# Editing an antibody Fv against a DUF1617 protein

A helical glutamate stands out on the target, a DUF1617 domain-containing protein from Bacillaceae: tyrosine, arginine and phenylalanine side chains of the starting antibody all converge on it. Every structure and outcome here is a computed prediction, untested by experiment.

Target: MQVNIQYSYLVDSIHFLSSMNLKGKQSIHRTRFIKLLSEKLKQVSEEELQLIKEFAGIDANGDPNKKDDGSFAIEDVPEFKKQQGEYLSEYYVIEGGDAHGMLKTLKGIIENFDKEVSGKEADAFEHLFTAFENSQEKGGEESC

Starting Fv: VH: QITLKESGPTLVKPTQTLTLTCTFSGFFDIAGYLEGSWIRQPPGKALEWLASIERFNGTVYNPSLKSRLTVTKDTSKNQVVLTMTNMDPVDTATYYCARMYDGTLDYWGQGTLVTVSS VL: DIQMTQSPSSLSTSVGDRVTITCRASQDIENKLAWYQQKPGKAPKLLIYDASIFESGVASRFSGSGSGTDFTFTISSLQPEDVATYFCQQYEEYPFTFGQGTKLEIK

Numbering is sequential along each chain. Binder residues are marked heavy or light, and all others belong to the target.

The glutamate, Glu48, hydrogen-bonds with heavy Tyr33, forms a salt bridge with heavy Arg55 and lies against heavy Phe56. The light chain meets the target loop at Ser118 and Gly119. Each step edits the baseline, the best design so far.

## Heavy V60A and light F54L

Heavy V60A with light F54L leaves predicted binding about the same. Heavy Val60 only grazes the target, so shortening it removes little. Light Leu54 gains a backbone hydrogen bond to Ser118 without evident benefit. Neither edit is kept.

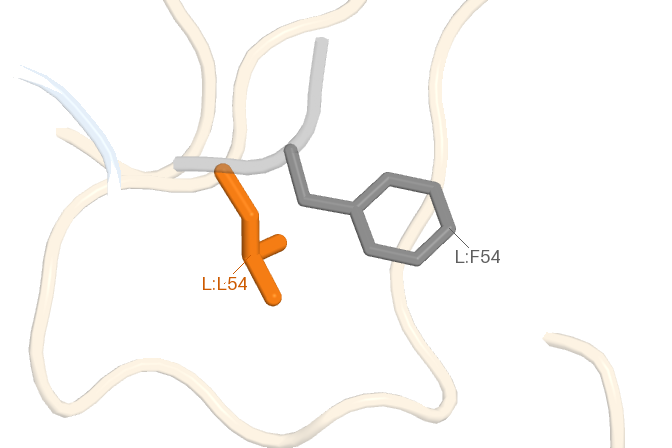
Light F54L is shown with the old side chain gray and the new orange; target residues, blue in other close-ups, are too distant to appear. Throughout, dashed lines are the polar contacts of just the one model drawn; the text counts only contacts that most of the models share.

## Heavy A31L and F56E

Heavy A31L and F56E give a much poorer predicted binder and are discarded. The variant cannot be placed reliably, so its contacts are unknown. Heavy Phe56 had covered Ser45, Glu48, Leu49 and Ile52, a partly hydrophobic, acidic patch that probably disfavors a carboxylate. The larger heavy Leu31 may also crowd Leu41.

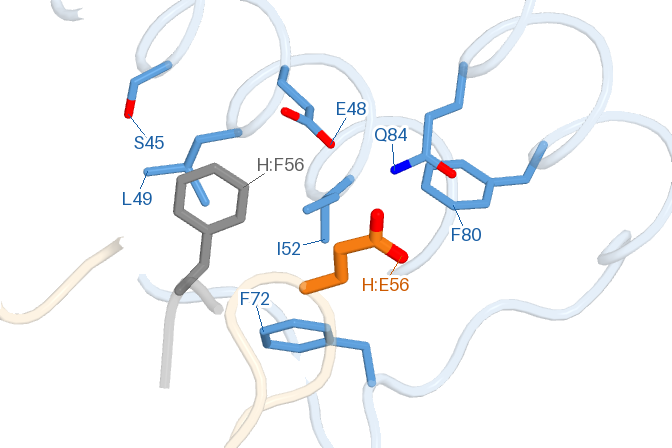
Heavy F56E is overlaid on the earlier pose, near target Glu48, Leu49, Ile52 and Phe72.

## Heavy F56H, N57Q and V60Y

Together, heavy F56H, N57Q and V60Y are predicted to be neutral. Heavy His56 covers the same helical patch, reaches Phe72 and hydrogen-bonds to Glu48, suggesting that another flat ring can serve. Heavy Gln57 retains a backbone bond to target Lys66, and heavy Tyr60 rests on Ser71. The baseline stands.

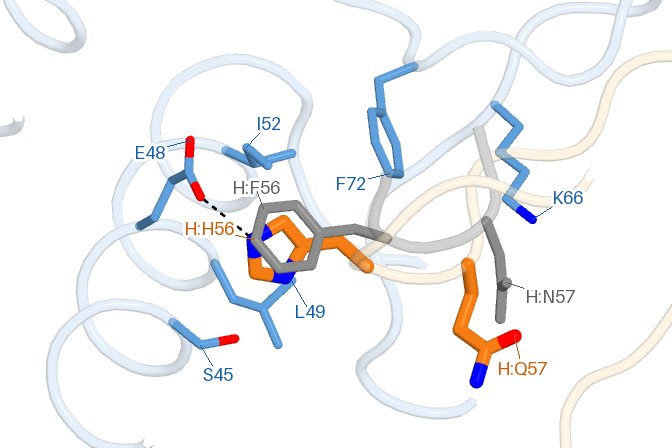
Heavy F56H and N57Q appear with target Glu48, Leu49, Lys66 and Phe72.

## Heavy G58S and V60A

Heavy G58S with V60A is expected to help. In CDR-H2, heavy Ser58 packs against Phe72, which glycine only brushed, while heavy Ala60 makes no lasting contact. Since V60A was part of a neutral pair earlier, serine is the likelier contributor, though it is not tested alone. Both edits enter the baseline.

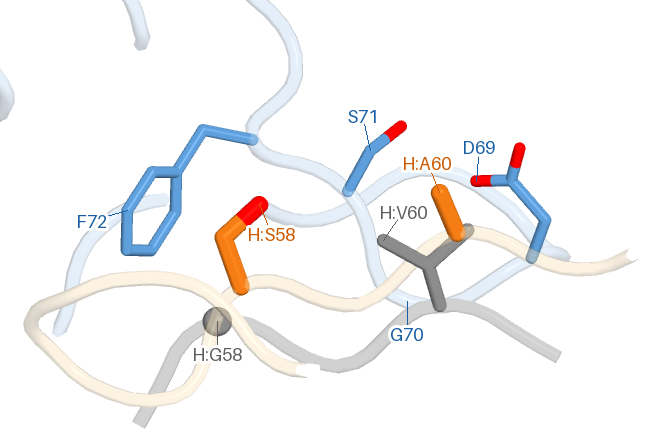
Heavy G58S and V60A sit beside the target loop from Asp69 to Phe72.

## Heavy G32D and T104L, light S56R

Heavy G32D and T104L with light S56R make a better predicted binder. Light Ser56 lay along Ser118 and Gly119; the longer, positive arginine instead hydrogen-bonds to Ser19 and forms a salt bridge with Glu121. Heavy Asp32 skims Ser45 and Leu49, and heavy Leu104 has no stable target contact. Arginine changes the contacts most, but the credit cannot be divided. All three edits carry forward.

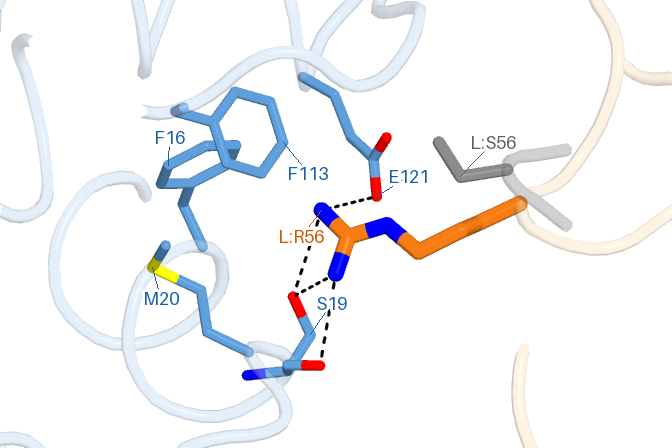
Light S56R is shown near target Ser19 and Glu121, with the old binder overlaid on the new pose.

## Heavy D29P, light I53T and R56S

Heavy D29P with light I53T and R56S is expected to hurt, and the set is dropped. Proline, lacking both charge and a backbone NH, loses heavy Asp29's salt bridge to Lys42 and backbone bond to Ser38. Light Thr53 no longer packs against Ser118, and light Ser56 replaces the Glu121 salt bridge with a hydrogen bond.

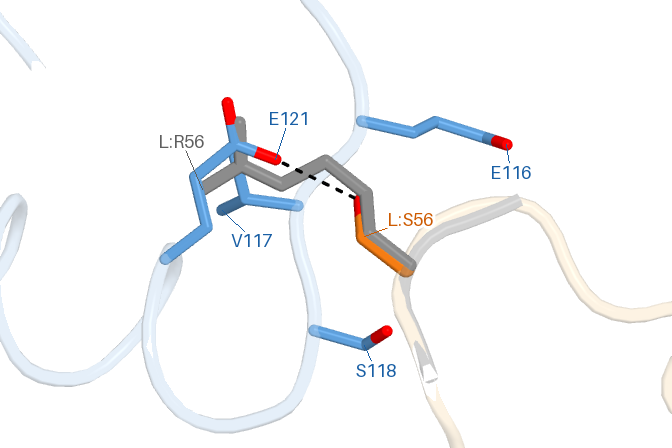
Light R56S appears near target Ser118 and Glu121, with the old binder superimposed on the new pose.

## Heavy D29G and F56M, light Y49R

A much poorer predicted binder results from heavy D29G and F56M with light Y49R. Heavy Gly29 releases Ser38 and Lys42. Heavy Met56 keeps most of the ring's neighbors, but both it and heavy Tyr33 lose Glu48. In the framework, light Arg49 gives up tyrosine's faint contacts around Gly119. None is kept.

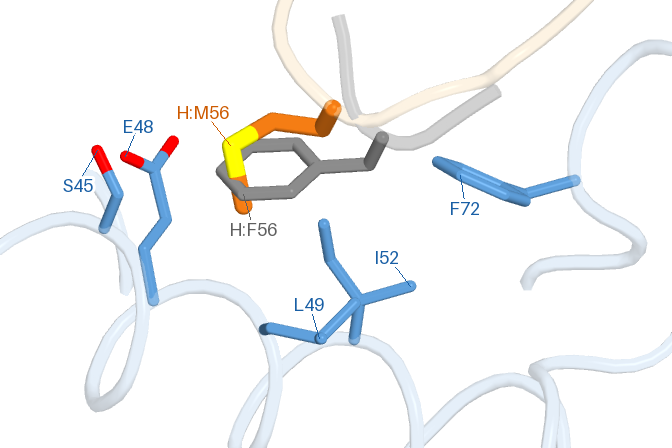
Heavy F56M faces target Ser45, Glu48, Leu49, Ile52 and Phe72.

## Heavy F27W, Y101R and Y107E

Heavy F27W, Y101R and Y107E yield a poorer predicted binder and are set aside. Heavy Trp27 extends beyond Ser18 to Arg30, Thr31 and Ile34, but heavy Arg101 loses tyrosine's Asp12 hydrogen bond and His15 packing. Heavy Glu107 also leaves His15. The added surface apparently does not offset these losses.

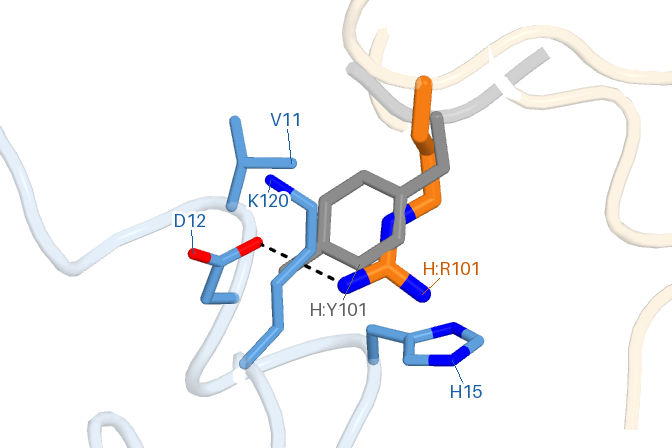
Heavy Y101R is drawn with target Val11, Asp12, His15 and Lys120.

## Heavy Y33D, light I53L and R56K

Combining heavy Y33D with light I53L and R56K is expected to hurt greatly. Heavy Asp33 still touches Val11 and Leu41 but hydrogen-bonds to Ser45 instead of Glu48; a charge against those hydrophobic residues is plausibly costly. Light Leu53 retains Ser118, while light Lys56, although positive, loses the Glu121 salt bridge. The baseline is unchanged.

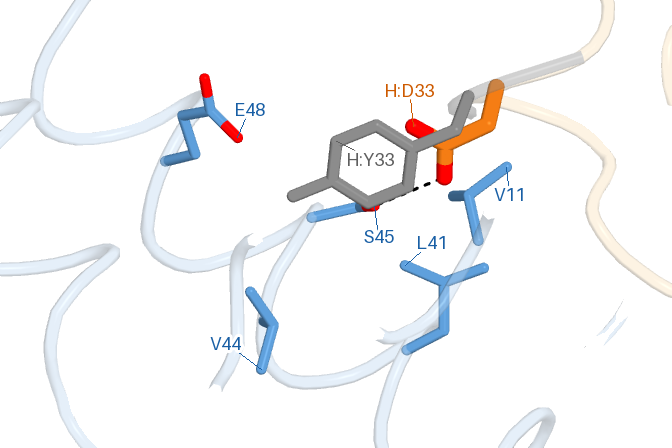
Heavy Y33D lies among target Val11, Leu41, Ser45 and Glu48.

## Heavy I30L, light I53T and R56S

With heavy I30L and light I53T and R56S, the Fv is a poorer predicted binder and is not retained. Heavy Leu30 preserves packing against Ile14 and Leu41. Light Thr53 trades Ser118 packing for a hydrogen bond, and light Ser56 loses Glu121. Heavy-chain contacts with Asp68, Gly70 and Phe72 also lapse, so the cost may extend beyond the edited sites.

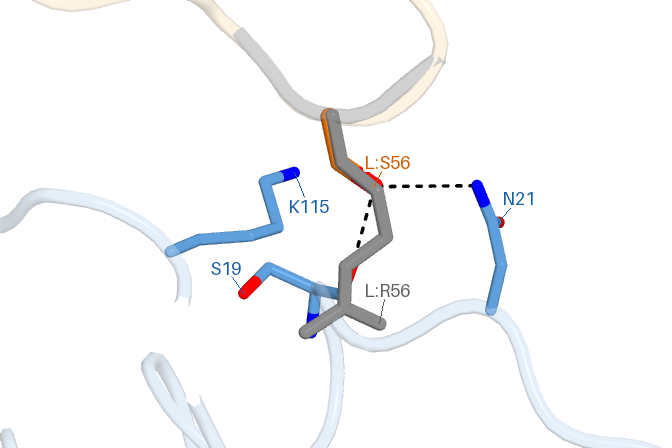
Light R56S is shown by target Ser19, Asn21 and Lys115, with the old binder overlaid on the new pose.

## Heavy A31E and S58A

Heavy A31E and S58A are expected to hurt and are rejected. Heavy Ala31 had packed against Lys42, yet glutamate makes no steady contact despite its complementary charge. Its neighbors also lose contacts with Ser38 and Ile14. Heavy Ala58 still meets Phe72, which tentatively points to disruption in CDR-H1.

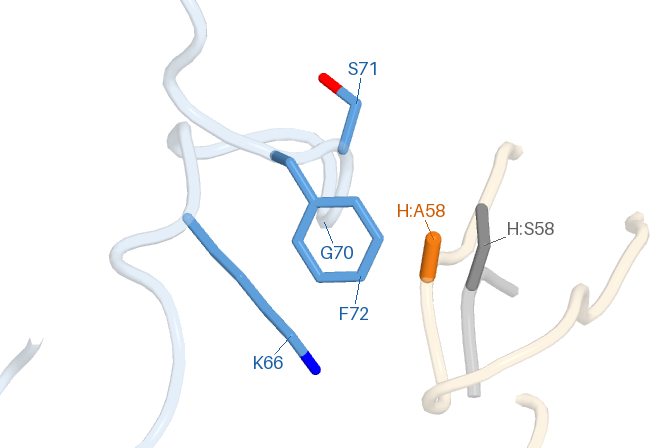
Heavy S58A appears beside target Lys66, Gly70, Ser71 and Phe72.

## Heavy D29K and R55Y

Heavy D29K with R55Y produces a much poorer predicted binder. Heavy Lys29 keeps the backbone bond to Ser38 and reaches Ile34, but the Lys42 salt bridge is gone, and the like charges may repel. Heavy Tyr55 hydrogen-bonds to Glu48, whereas the baseline's arginine only grazes Phe72. Both edits are dropped.

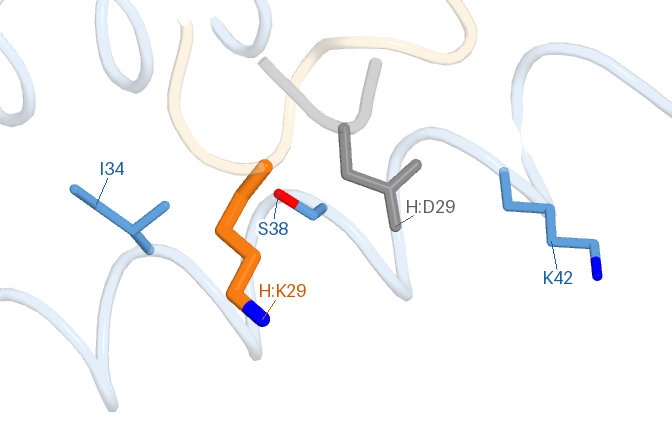
Heavy D29K is drawn with target Ile34, Ser38 and Lys42.

## Heavy F27Q, D29Y and F56I

Heavy F27Q, D29Y and F56I are together expected to hurt. Heavy Gln27 leaves Ser18, heavy Tyr29 loses Ser38 and Lys42, and heavy Ile56, smaller than the ring it replaces, misses Leu49 and Phe72. Any of these losses could matter, and the baseline holds.

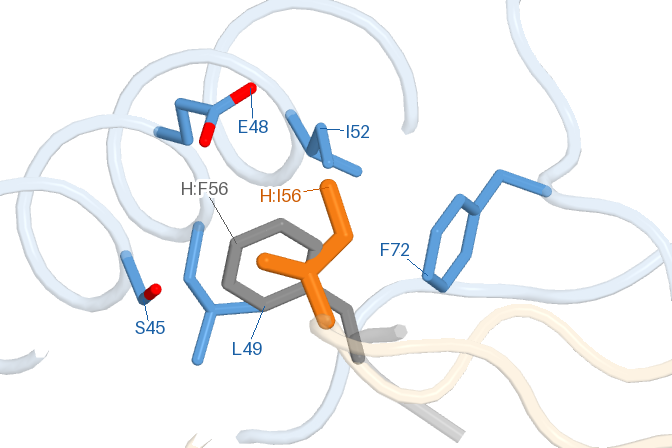
Heavy F56I is shown with target Glu48, Leu49, Ile52 and Phe72.

## Heavy T59L and Y101K

Predicted binding hardly changes with heavy T59L and Y101K, so neither is adopted. Heavy Leu59 extends backbone pairing from Gly70 to Ser71. Heavy Lys101 loses His15 but holds Asp12 through a salt bridge. The pose shifts, and heavy Phe27 and Phe28 now cover His15, perhaps compensating.

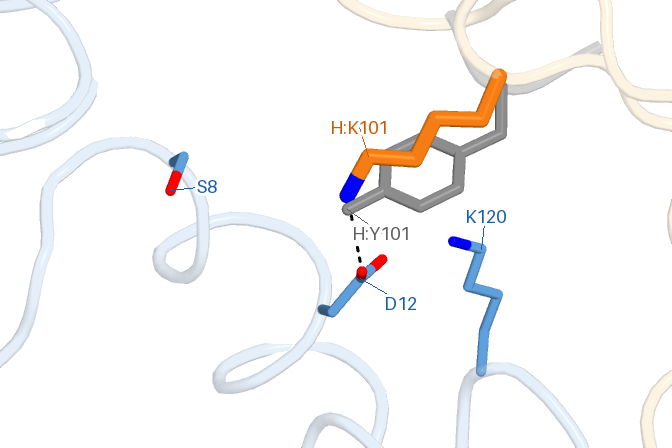
Heavy Y101K appears near target Ser8, Asp12 and Lys120, with the old binder superimposed on the new pose.

## Heavy D106E and light R56L

Heavy D106E with light R56L gives a comparable predicted binder, leaving the baseline in place. Light Leu56 exchanges arginine's polar bonds for packing against Ser19 and Lys115. The longer heavy Glu106 hydrogen-bonds to His15, which aspartate scarcely reached. Either gains balance losses, or the Glu121 salt bridge matters little.

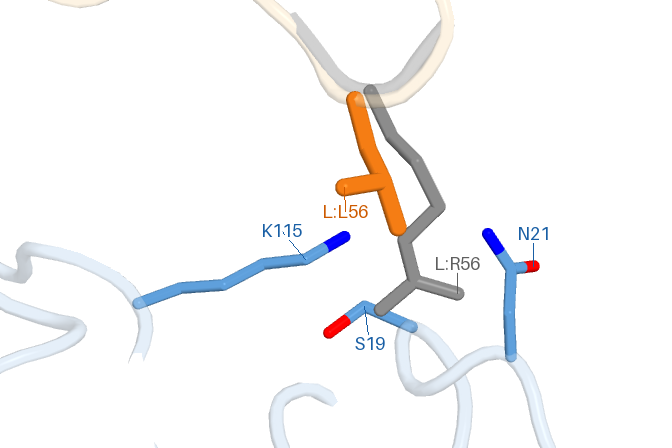
Light R56L is drawn by target Ser19, Asn21 and Lys115, with the old binder overlaid on the new pose.

## Heavy F27D, Y33M and Y101N

Heavy F27D, Y33M and Y101N make a poorer predicted binder and are not kept. Each removes an aromatic ring. Heavy Asp27 loses Ser18, and heavy Asn101 only brushes Asp12, His15 and Lys120. Heavy Met33 retains Val11 and Leu41 but has no hydroxyl to offer Glu48.

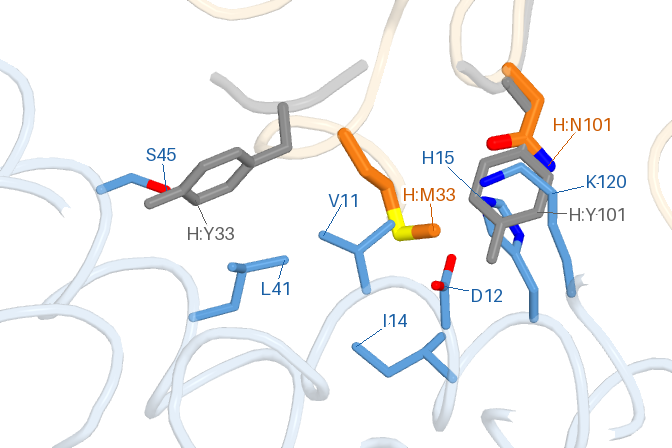
Heavy Y33M and Y101N are shown with target Val11, Asp12, His15, Leu41 and Lys120.

## The resulting design

The best design carries heavy G32D, G58S, V60A and T104L with light S56R. It is a much better predicted binder than the start, with a confidently modelled interface.

Final Fv: VH: QITLKESGPTLVKPTQTLTLTCTFSGFFDIADYLEGSWIRQPPGKALEWLASIERFNSTAYNPSLKSRLTVTKDTSKNQVVLTMTNMDPVDTATYYCARMYDGLLDYWGQGTLVTVSS VL: DIQMTQSPSSLSTSVGDRVTITCRASQDIENKLAWYQQKPGKAPKLLIYDASIFERGVASRFSGSGSGTDFTFTISSLQPEDVATYFCQQYEEYPFTFGQGTKLEIK

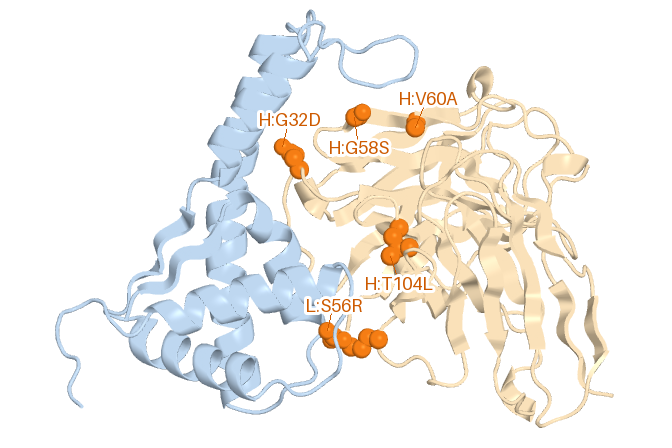
The final complex shows the target in pale blue, the binder in pale orange and the changed side chains as orange spheres.

## What this target wants from a binder

Along the target helices, the predictions favor an acid at heavy 29 for Lys42, an aliphatic residue at heavy 30 for Ile14 and Leu41, and a small one at heavy 31. Around Glu48, they favor tyrosine at heavy 33 and a flat ring, phenylalanine or histidine, at heavy 56. Heavy 101 appears to need a side chain that bonds to Asp12, as tyrosine and lysine do.

Serine at heavy 58 suits the Phe72 loop. Arginine at light 56 suits Ser19 and Glu121, although leucine is tolerated alongside heavy D106E.

The predictions disfavor replacing heavy Asp29, placing acids at heavy 31, 33 or 56, and removing the rings at heavy 33 or 56. Because every step combines edits, these single-position preferences remain inferences.